The target is a Siphovirus-type tail component C-terminal domain-containing protein from Microbacteriaceae.

Target sequence: MPTRTLGSLNLDTLDDQGVAWTVTDVEGWGATGSSVSQTARARRSGSNSGRKFAQARAMTVHGSVEAPSNFLAAAAIDRLNQAVDLNLTRLTIDEGTGPRWVDVFKTGDVVPDWINDRAFDYSFAVGSDDWRKFGTEVTDSTKLPSTVGGLTLPHTIPFSINATSVTGQVKLTNPGNERGPVMLRIDGPCAGPVITHVSSGAQLIFSSSLVLGPGEYLEVDMEKKTAKANGQSSRSLYILSRGWSNFDPGNNTWSFTAATFNANSKLTVTARPAWL

Starting minibinder sequence: SVDMKISEEEINELIKAVDEIDVEAFKKQMQKIMLRILRENKDLSPEEKLEIRRQFHKLSHFIVKNSKNKKFRKEIKQIIYDFMDKLQKKFEGS

Predicted complex (target, then binder):
Amino acid sequence: MPTRTLGSLNLDTLDDQGVAWTVTDVEGWGATGSSVSQTARARRSGSNSGRKFAQARAMTVHGSVEAPSNFLAAAAIDRLNQAVDLNLTRLTIDEGTGPRWVDVFKTGDVVPDWINDRAFDYSFAVGSDDWRKFGTEVTDSTKLPSTVGGLTLPHTIPFSINATSVTGQVKLTNPGNERGPVMLRIDGPCAGPVITHVSSGAQLIFSSSLVLGPGEYLEVDMEKKTAKANGQSSRSLYILSRGWSNFDPGNNTWSFTAATFNANSKLTVTARPAWL
Amino acid sequence: SVDMKISEEEINELIKAVDEIDVEAFKKQMQKIMLRILRENKDLSPEEKLEIRRQFHKLSHFIVKNSKNKKFRKEIKQIIYDFMDKLQKKFEGS
């Protein structure tokens, strides 16, 4: 049973007042806008190593409403007009493989076409700034071990542990077919964090002069290429190596270390699966 | 058991509306047929009834979208019978 929602409005339901909502087509859900960017890329100066331009996904939703009364049908029109918003609203579609969503804004008015005083067909147009469809975010974290590799020992150990080889790892899987965004959160105390995306070899290296105290944190948006301390202050000037990474389809591992750290130093990775 | 049959009178009203390119009359007759099917199949679950509504609205949208094409209009009777047969088969095993 497919489900489609726009914000809080369920477009595929028989509600508790007997109003039947059905979606008959979502034009542009399966289509990709990737062909539009080819002309724009041909006109730009020389470097293809840079950025892929985000392309709007244009969609038209077609559906029907059947109500037990004219009052409930008219109320359904009001619900549609409220849900189809100039501000971003989340369109979520689950065709049986789990929910996928796109944040959309109104590009065309709701157009009702009445069948009788209790029933109408409708259409509306929406667009998005991103061509990708996103799945449910996945997240995991790791801490750095103590100075003896995280071991709690009663007296002595028969071997030495080299603290410079100590790392924490976060492993996440993208079930999608497209690269998704990655957000990092690094909780202090630590200085000079280093994050390595293992499969790509990308390393994001911060200077040891970047110090996070207890309760301080750094948020890194790997797609927007920003690093902000404590929610506000840019720390991009501390970046020694700009090894930005993506949530590639399949398995991803981020290794975490720092120039100085303790048992409370923590990396959290939040990533979003993506489909074309 | 389920009964997803369309009468000759019902299909003739649909064909008449399409031949006249009377979208309003076509949609009203499609809804009338759908509501009869839902009323006469009382044992269907709310989810199954919603699916039937979805299928009727999809067919209605498809026919309206193509109704100005003369070649398409010649095939509408068969398209509607094939649709009703598919509905019968889909819900027979319920």
């Amino acid at each position: 049973m497919p489900t489609r929602t726009l914000g809080s409005l369920n477009l595929d339901t028989l509600d508790d007042q007997g109003v039947a909502w059905t979606v008959t087509d979502v034009e542009g859900w399966g289509a990709t806008g990737s062909s539009v960017s080819q002309t724009a890329r041909a006109r730009r100066s020389g470097s293809n190593s840079g950025r892929k331009f985000a392309q709007a996904r244009a969609m038209t939703v077609h559906g029907s409403v059947e109500a037990p009364s004219n009052f409930l049908a008219a109320a359904a029109i009001d619900r549609l007009n409220q849900a189809v918003d100039l501000n971003l609203t989340r369109l979520t579609i689950d065709e049986g493989t789990g929910p996928r969503w796109v944040d959309v804004f109104k590009t065309g008015d709701v157009v009702p076409d009445w069948i009788n005083d209790r029933a109408f067909d409708y259409s509306f147009a929406v667009g998005s700034d991103d061509w990708r469809k996103f799945g449910t975010e996945v997240t995991d974290s790791t801490k750095l071990p103590s100075t003896v590799g995280g071991l709690t020992l009663p007296h002595t150990i028969p071997f030495s542990i080299n603290a410079t080889s100590v790392t924490g790892q976060v492993k996440l899987t993208n079930p999608g077919n497209e690269r998704g965004p990655v957000m990092l959160r690094i909780d202090g105390p630590c200085a000079g964090p280093v994050i390595t995306h293992v499969s790509s070899g990308a390393q994001l290296i911060f200077s040891s002069s970047l110090v996070l105290g207890p309760g301080e944190y750094l948020e890194v948006d790997m797609e927007k290429k920003t690093a902000k301390a404590n929610g506000q202050s840019s720390r991009s000037l501390y970046i020694l190596s700009r090894g930005w990474s993506n949530f590639d389809p399949g398995n991803n591992t981020w290794s975490f270390t720092a120039a100085t750290f303790n048992a409370n130093s923590k990396l959290t990775v939040t990533a979003r699966p993506a489909w074309l | 058991s389920v009964d997803m049959k369309i009468s000759e009178e019902e299909i003739n009203e649909l064909i008449k509306a399409v031949d006249e390119i009377d979208v309003e009359a076509f949609k009203k007759q499609m809804q009338k047929i759908m509501l009869r099917i839902l009323r006469e199949n009382k044992d269907l679950s709310p989810e199954e009834k919603l699916e039937i509504r979805r299928q009727f609205h999809k067919l209605s949208h498809f026919i309206v979208k193509n109704s100005k094409n003369k070649k398409f209009r010649k095939e509408i009777k068969q398209i509607i019978y094939d649709f009703m047969d598919k509905l019968q088969k889909k819900f027979e095993g319920s």

Every structure and effect described here comes from computational prediction, and none from measurement.

What does R53K, in the binder's third helix, do to the starting design?

Result: The calculation strongly disfavors it. Binder Arg53 lies against target Ala20 and forms a salt bridge with target Glu66, whereas the lysine variant cannot be placed reliably. Lysine keeps the positive charge, so the loss may reflect side-chain shape or reach.

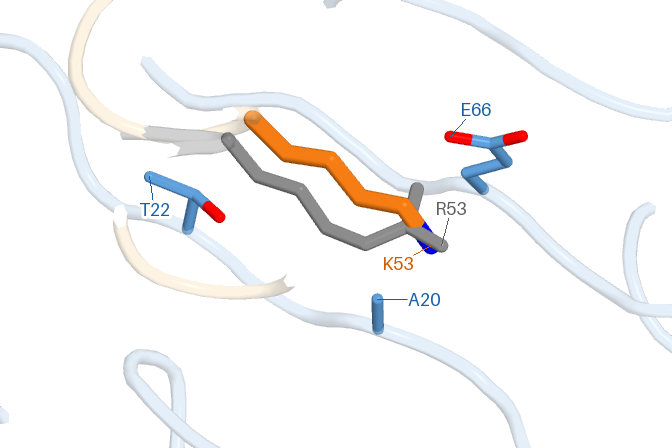
R53K near target Ala20, Thr22 and Glu66, with the old side chain gray, the new one orange and target residues blue. In every panel, a dashed line is a polar contact in that particular model; the text counts only contacts that most of the models share.

How does K27E, in the second helix, fare?

Result: It scores far below the starting design. Binder Lys27 pairs with target Asp113 and Asp121 and rests on Ile115. With glutamate, the binding arrangement becomes uncertain, probably because a negative charge now faces the aspartates.

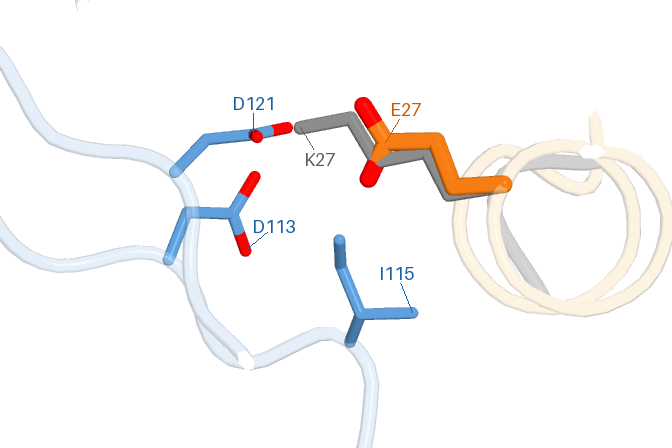
K27E, overlaid on the earlier pose, near target Asp113, Ile115 and Asp121.

What happens with K27H + H57T?

Result: The pair underperforms badly in silico and yields no dependable complex. A shorter, mostly neutral histidine is unlikely to preserve Lys27's salt bridges. Threonine may also fall short of target Ser64 and Glu66, to which His57 hydrogen-bonds from the binder's third helix. Either swap could be responsible.

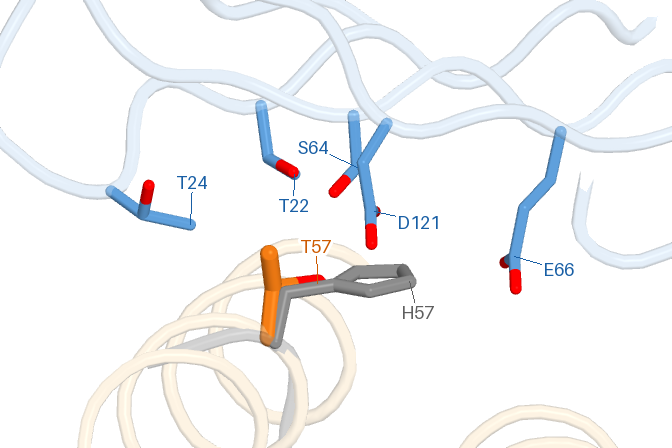
H57T, overlaid on the earlier pose, near target Thr22, Thr24, Ser64, Glu66 and Asp121.

What is the effect of K27P alone?

Result: This swap is predicted to diminish binding sharply, and the binder's position is left unresolved. Proline offers no charge to target Asp113 and Asp121, and it may also distort the second helix.

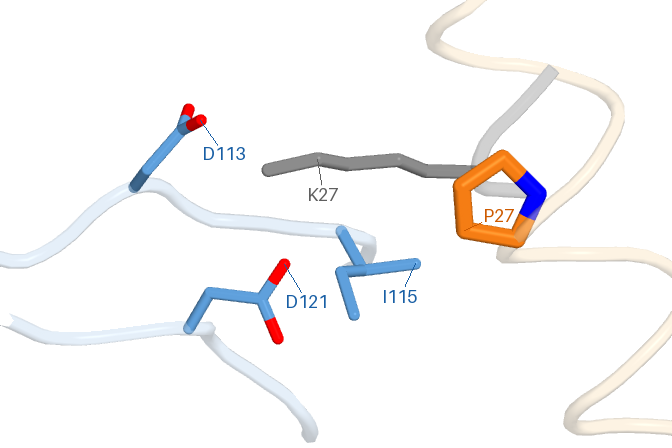
K27P near target Asp113, Ile115 and Asp121.

How does R53K + K65R compare?

Result: It falls far below the starting design, without a trustworthy placement. Binder Lys65, in the third helix, only grazes target Glu27. Since R53K alone causes a similar drop, this round says little about arginine at position 65.

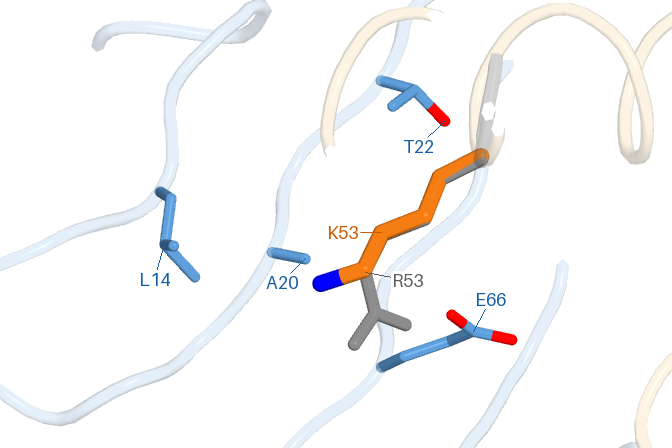
R53K, overlaid on the earlier pose, near target Leu14, Ala20, Thr22 and Glu66.

What about Q31E, in the second helix?

Result: The swap is heavily disfavored. Binder Gln31 hydrogen-bonds to target Glu66 and Asn116 and leans on Ile115, but no convincing complex emerges with glutamate. Although similar in size, glutamate cannot donate hydrogen bonds through its charged side chain and probably repels Glu66.

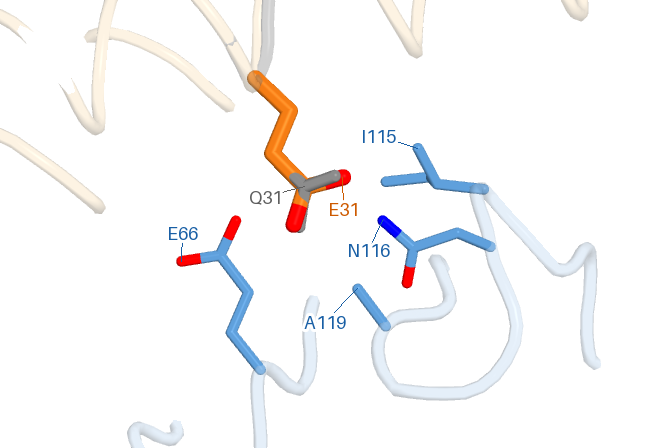
Q31E, overlaid on the earlier pose, near target Glu66, Ile115, Asn116 and Ala119.

What does H61Y do in the third helix?

Result: It outperforms the starting design in silico and becomes the running best. Binder His61 contacts only target His62. Tyrosine keeps that contact, extends over target Thr24 and Asp25, and hydrogen-bonds to Asp25 and His62. The longer aromatic side chain and its hydroxyl appear to suit this polar strand surface.

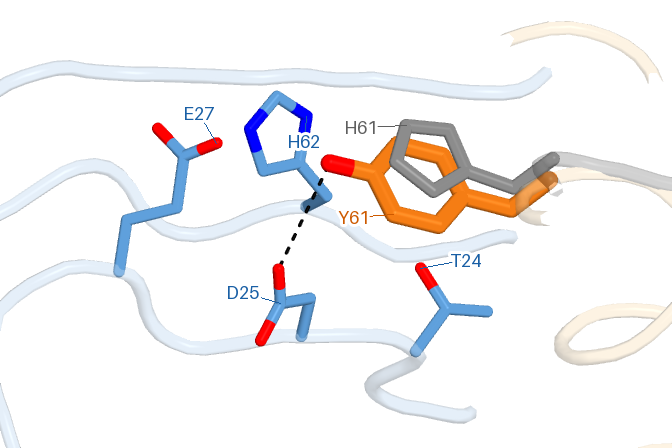
H61Y near target Thr24, Asp25, Glu27 and His62.

With Tyr61 in place, how does M34Q in the second helix fare?

Result: It scores about level with the running best and is not kept. Binder Met34 just brushes target Glu66, while glutamine hydrogen-bonds to it. Binder Leu50 also gains contact with target Leu14, and binder Arg53 shifts its packing from Ala20 to Glu66. However, binder Gln31 loses its hydrogen bond to target Asn116, and binder Lys65 its salt bridge to target Glu27. The gains and losses may cancel.

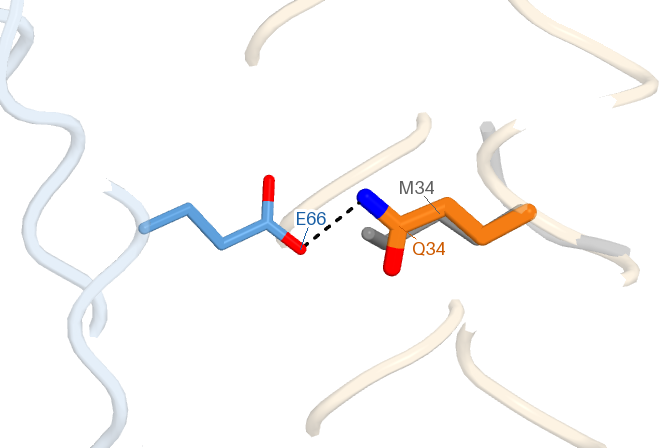
M34Q near target Glu66.

What comes of K27T + Q31W?

Result: The combination is predicted to diminish binding greatly, leaving no reliable picture of the interface. Threonine removes the charge facing target Asp113 and Asp121, while tryptophan may crowd the space around Glu66, Ile115 and Asn116. Other swaps of binder Lys27 are very costly alone, so the tryptophan cannot be judged separately.

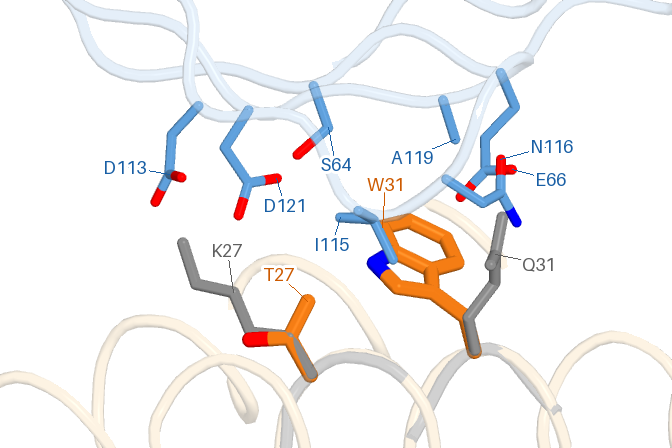
K27T + Q31W, overlaid on the earlier pose, near target Ser64, Glu66, Asp113, Ile115, Asn116, Ala119 and Asp121.

And K28E + H57L?

Result: This design scores far below the running best, and how it would dock is unclear. Binder Lys28, in the second helix, rests on target Ile115, and glutamate there adds negative charge near an acidic region. Leucine cannot reproduce binder His57's hydrogen bonds to target Ser64 and Glu66. The round does not separate these possible costs.

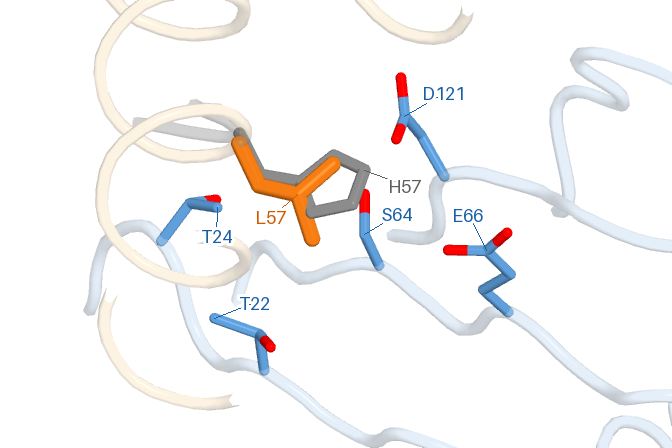
H57L near target Thr22, Thr24, Ser64, Glu66 and Asp121.

How does Q31H + L50F, spanning the second and third helices, perform?

Result: The calculation favors it, and both swaps join Tyr61 in the running best. Binder His31 retains glutamine's hydrogen bonds to target Glu66 and Asn116 and its contact with Ile115, while adding packing against Glu66 and Ala119. In the preceding design, binder Leu50 touches only target Thr13, but phenylalanine also reaches Leu14, Ala20 and Trp21, a largely nonpolar patch.

Some packing is lost: binder Lys27 leaves target Ile115, Arg53 leaves target Ala20, and Arg54 leaves target Pro2. Both new rings plausibly improve the fit, though this round cannot divide the credit.

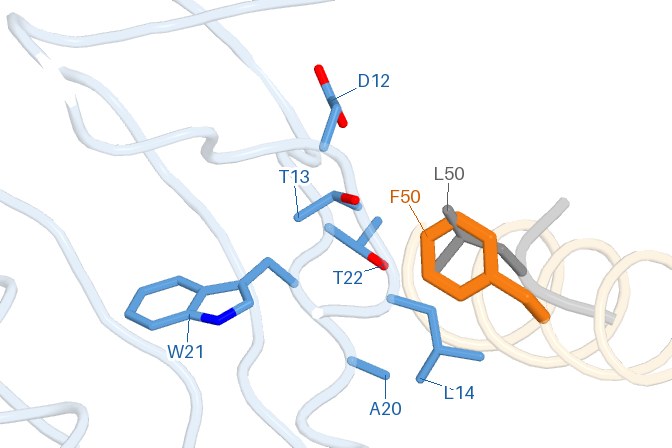
L50F near target Asp12, Thr13, Leu14, Ala20, Trp21 and Thr22.

What does H57R do on that background?

Result: Predicted binding is essentially unchanged, so His57 stays. Arginine preserves the hydrogen bond and packing with target Ser64, and trades the hydrogen bond to Glu66 for a salt bridge with Asp121. Binder Met34 gains contact with target Glu66, while binder His31 and Arg54 lose target Ala119 and Met1, respectively. Either polar side chain seems acceptable here.

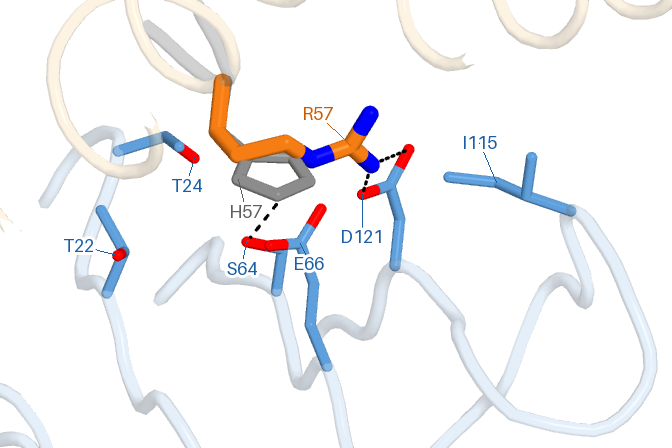
H57R near target Thr22, Thr24, Ser64, Glu66, Ile115 and Asp121.

What is the outcome of R53I?

Result: It is predicted to boost binding and is carried forward. Isoleucine gives up arginine's salt bridge with target Glu66 and packs against both Ala20 and Glu66. Binder Met34 also settles against Glu66. Binder His57 moves its hydrogen bond from target Ser64 to Thr22 and packs there too, while binder Lys58 loses contact with target Thr24.

The salt bridge is thus dispensable in this design. Given lysine's poor showing on the starting background, fit may matter more than charge at this position.

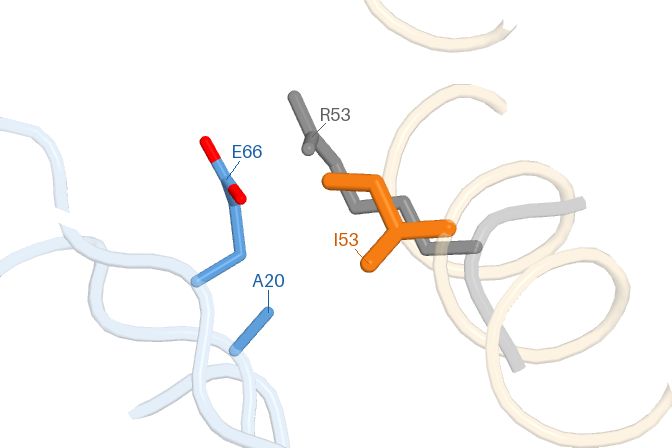
R53I near target Ala20 and Glu66.

What happens when F50L restores the original leucine?

Result: The reversion underperforms the running best in silico, so Phe50 remains. Leucine still touches target Thr13 and Ala20 but misses Leu14. Binder Ile53 also loses target Glu66, and binder His57 loses target Thr22. Binder Lys58 regains target Thr24, and binder Arg54 forms a salt bridge with target Asp12 but approaches the like-charged Arg4. This single swap supports a benefit from phenylalanine itself, probably through fuller coverage of the nonpolar patch.

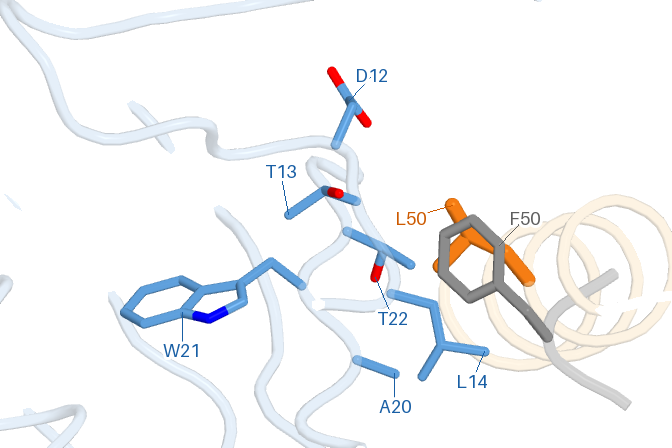
F50L near target Asp12, Thr13, Leu14, Ala20, Trp21 and Thr22.

How does K27W + Y61T fare?

Result: It is strongly disfavored by the calculation, with no credible bound arrangement. Tryptophan cannot replace binder Lys27's salt bridges to target Asp113 and Asp121. Threonine is probably too short to cover target Thr24, Asp25 and His62 or keep Tyr61's hydrogen bond to Asp25. Both swaps may contribute.

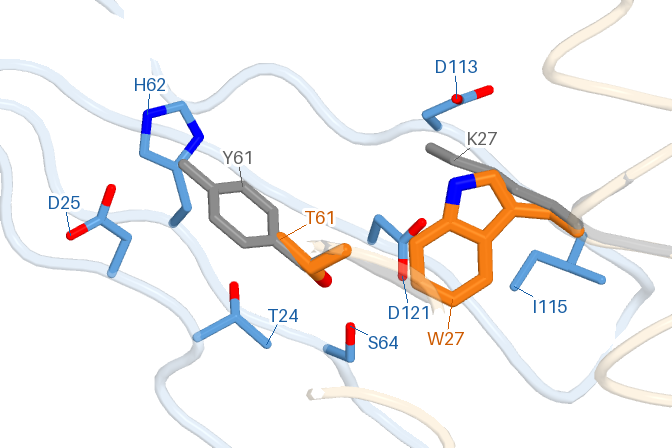
K27W + Y61T, overlaid on the earlier pose, near target Thr24, Asp25, His62, Ser64, Asp113, Ile115 and Asp121.

Which design is the best overall?

It is Q31H + L50F + R53I + H61Y, which scores far above the starting design and has a confidently predicted interface.

Final sequence: SVDMKISEEEINELIKAVDEIDVEAFKKQMHKIMLRILRENKDLSPEEKFEIIRQFHKLSYFIVKNSKNKKFRKEIKQIIYDFMDKLQKKFEGS

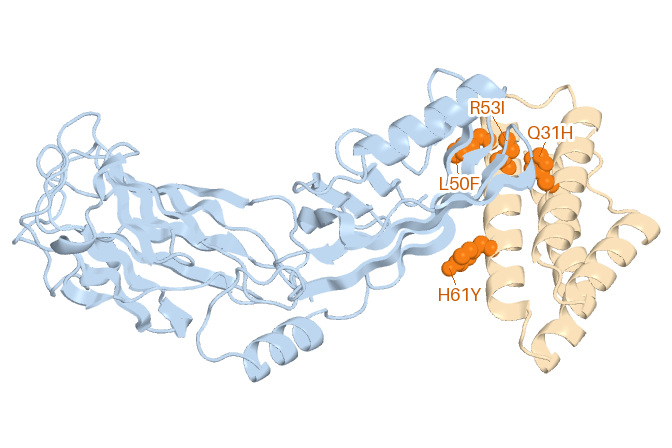
The final complex, with the target pale blue, the binder pale orange and the side chains changed from the start as orange spheres.

What does this target want from a binder?

On the binder's second helix, the predictions favor lysine at position 27, facing target Asp113 and Asp121. At position 31 they favor a hydrogen-bond donor for target Glu66 and Asn116. Histidine serves, though its advantage over glutamine is not isolated.

On the third helix, they favor phenylalanine at 50 over target Thr13, Leu14 and Ala20, isoleucine at 53 against Ala20 and Glu66, and tyrosine at 61 across Thr24, Asp25 and His62. Position 57, near target Ser64, accepts histidine or arginine. Binder Met34 on target Glu66, Arg54 on Met1 and Thr22, and Lys65 paired with Asp25 complete the modelled interface.

The predictions argue against replacing binder Lys27, putting glutamate at 31 or lysine at 53, and shrinking Phe50 to leucine. Threonine or leucine at 57, glutamate at 28, tryptophan at 31 and threonine at 61 appear only in disfavored pairs, so their individual costs are unknown. An added hydrogen bond or salt bridge need not improve predicted binding when other contacts are lost in exchange.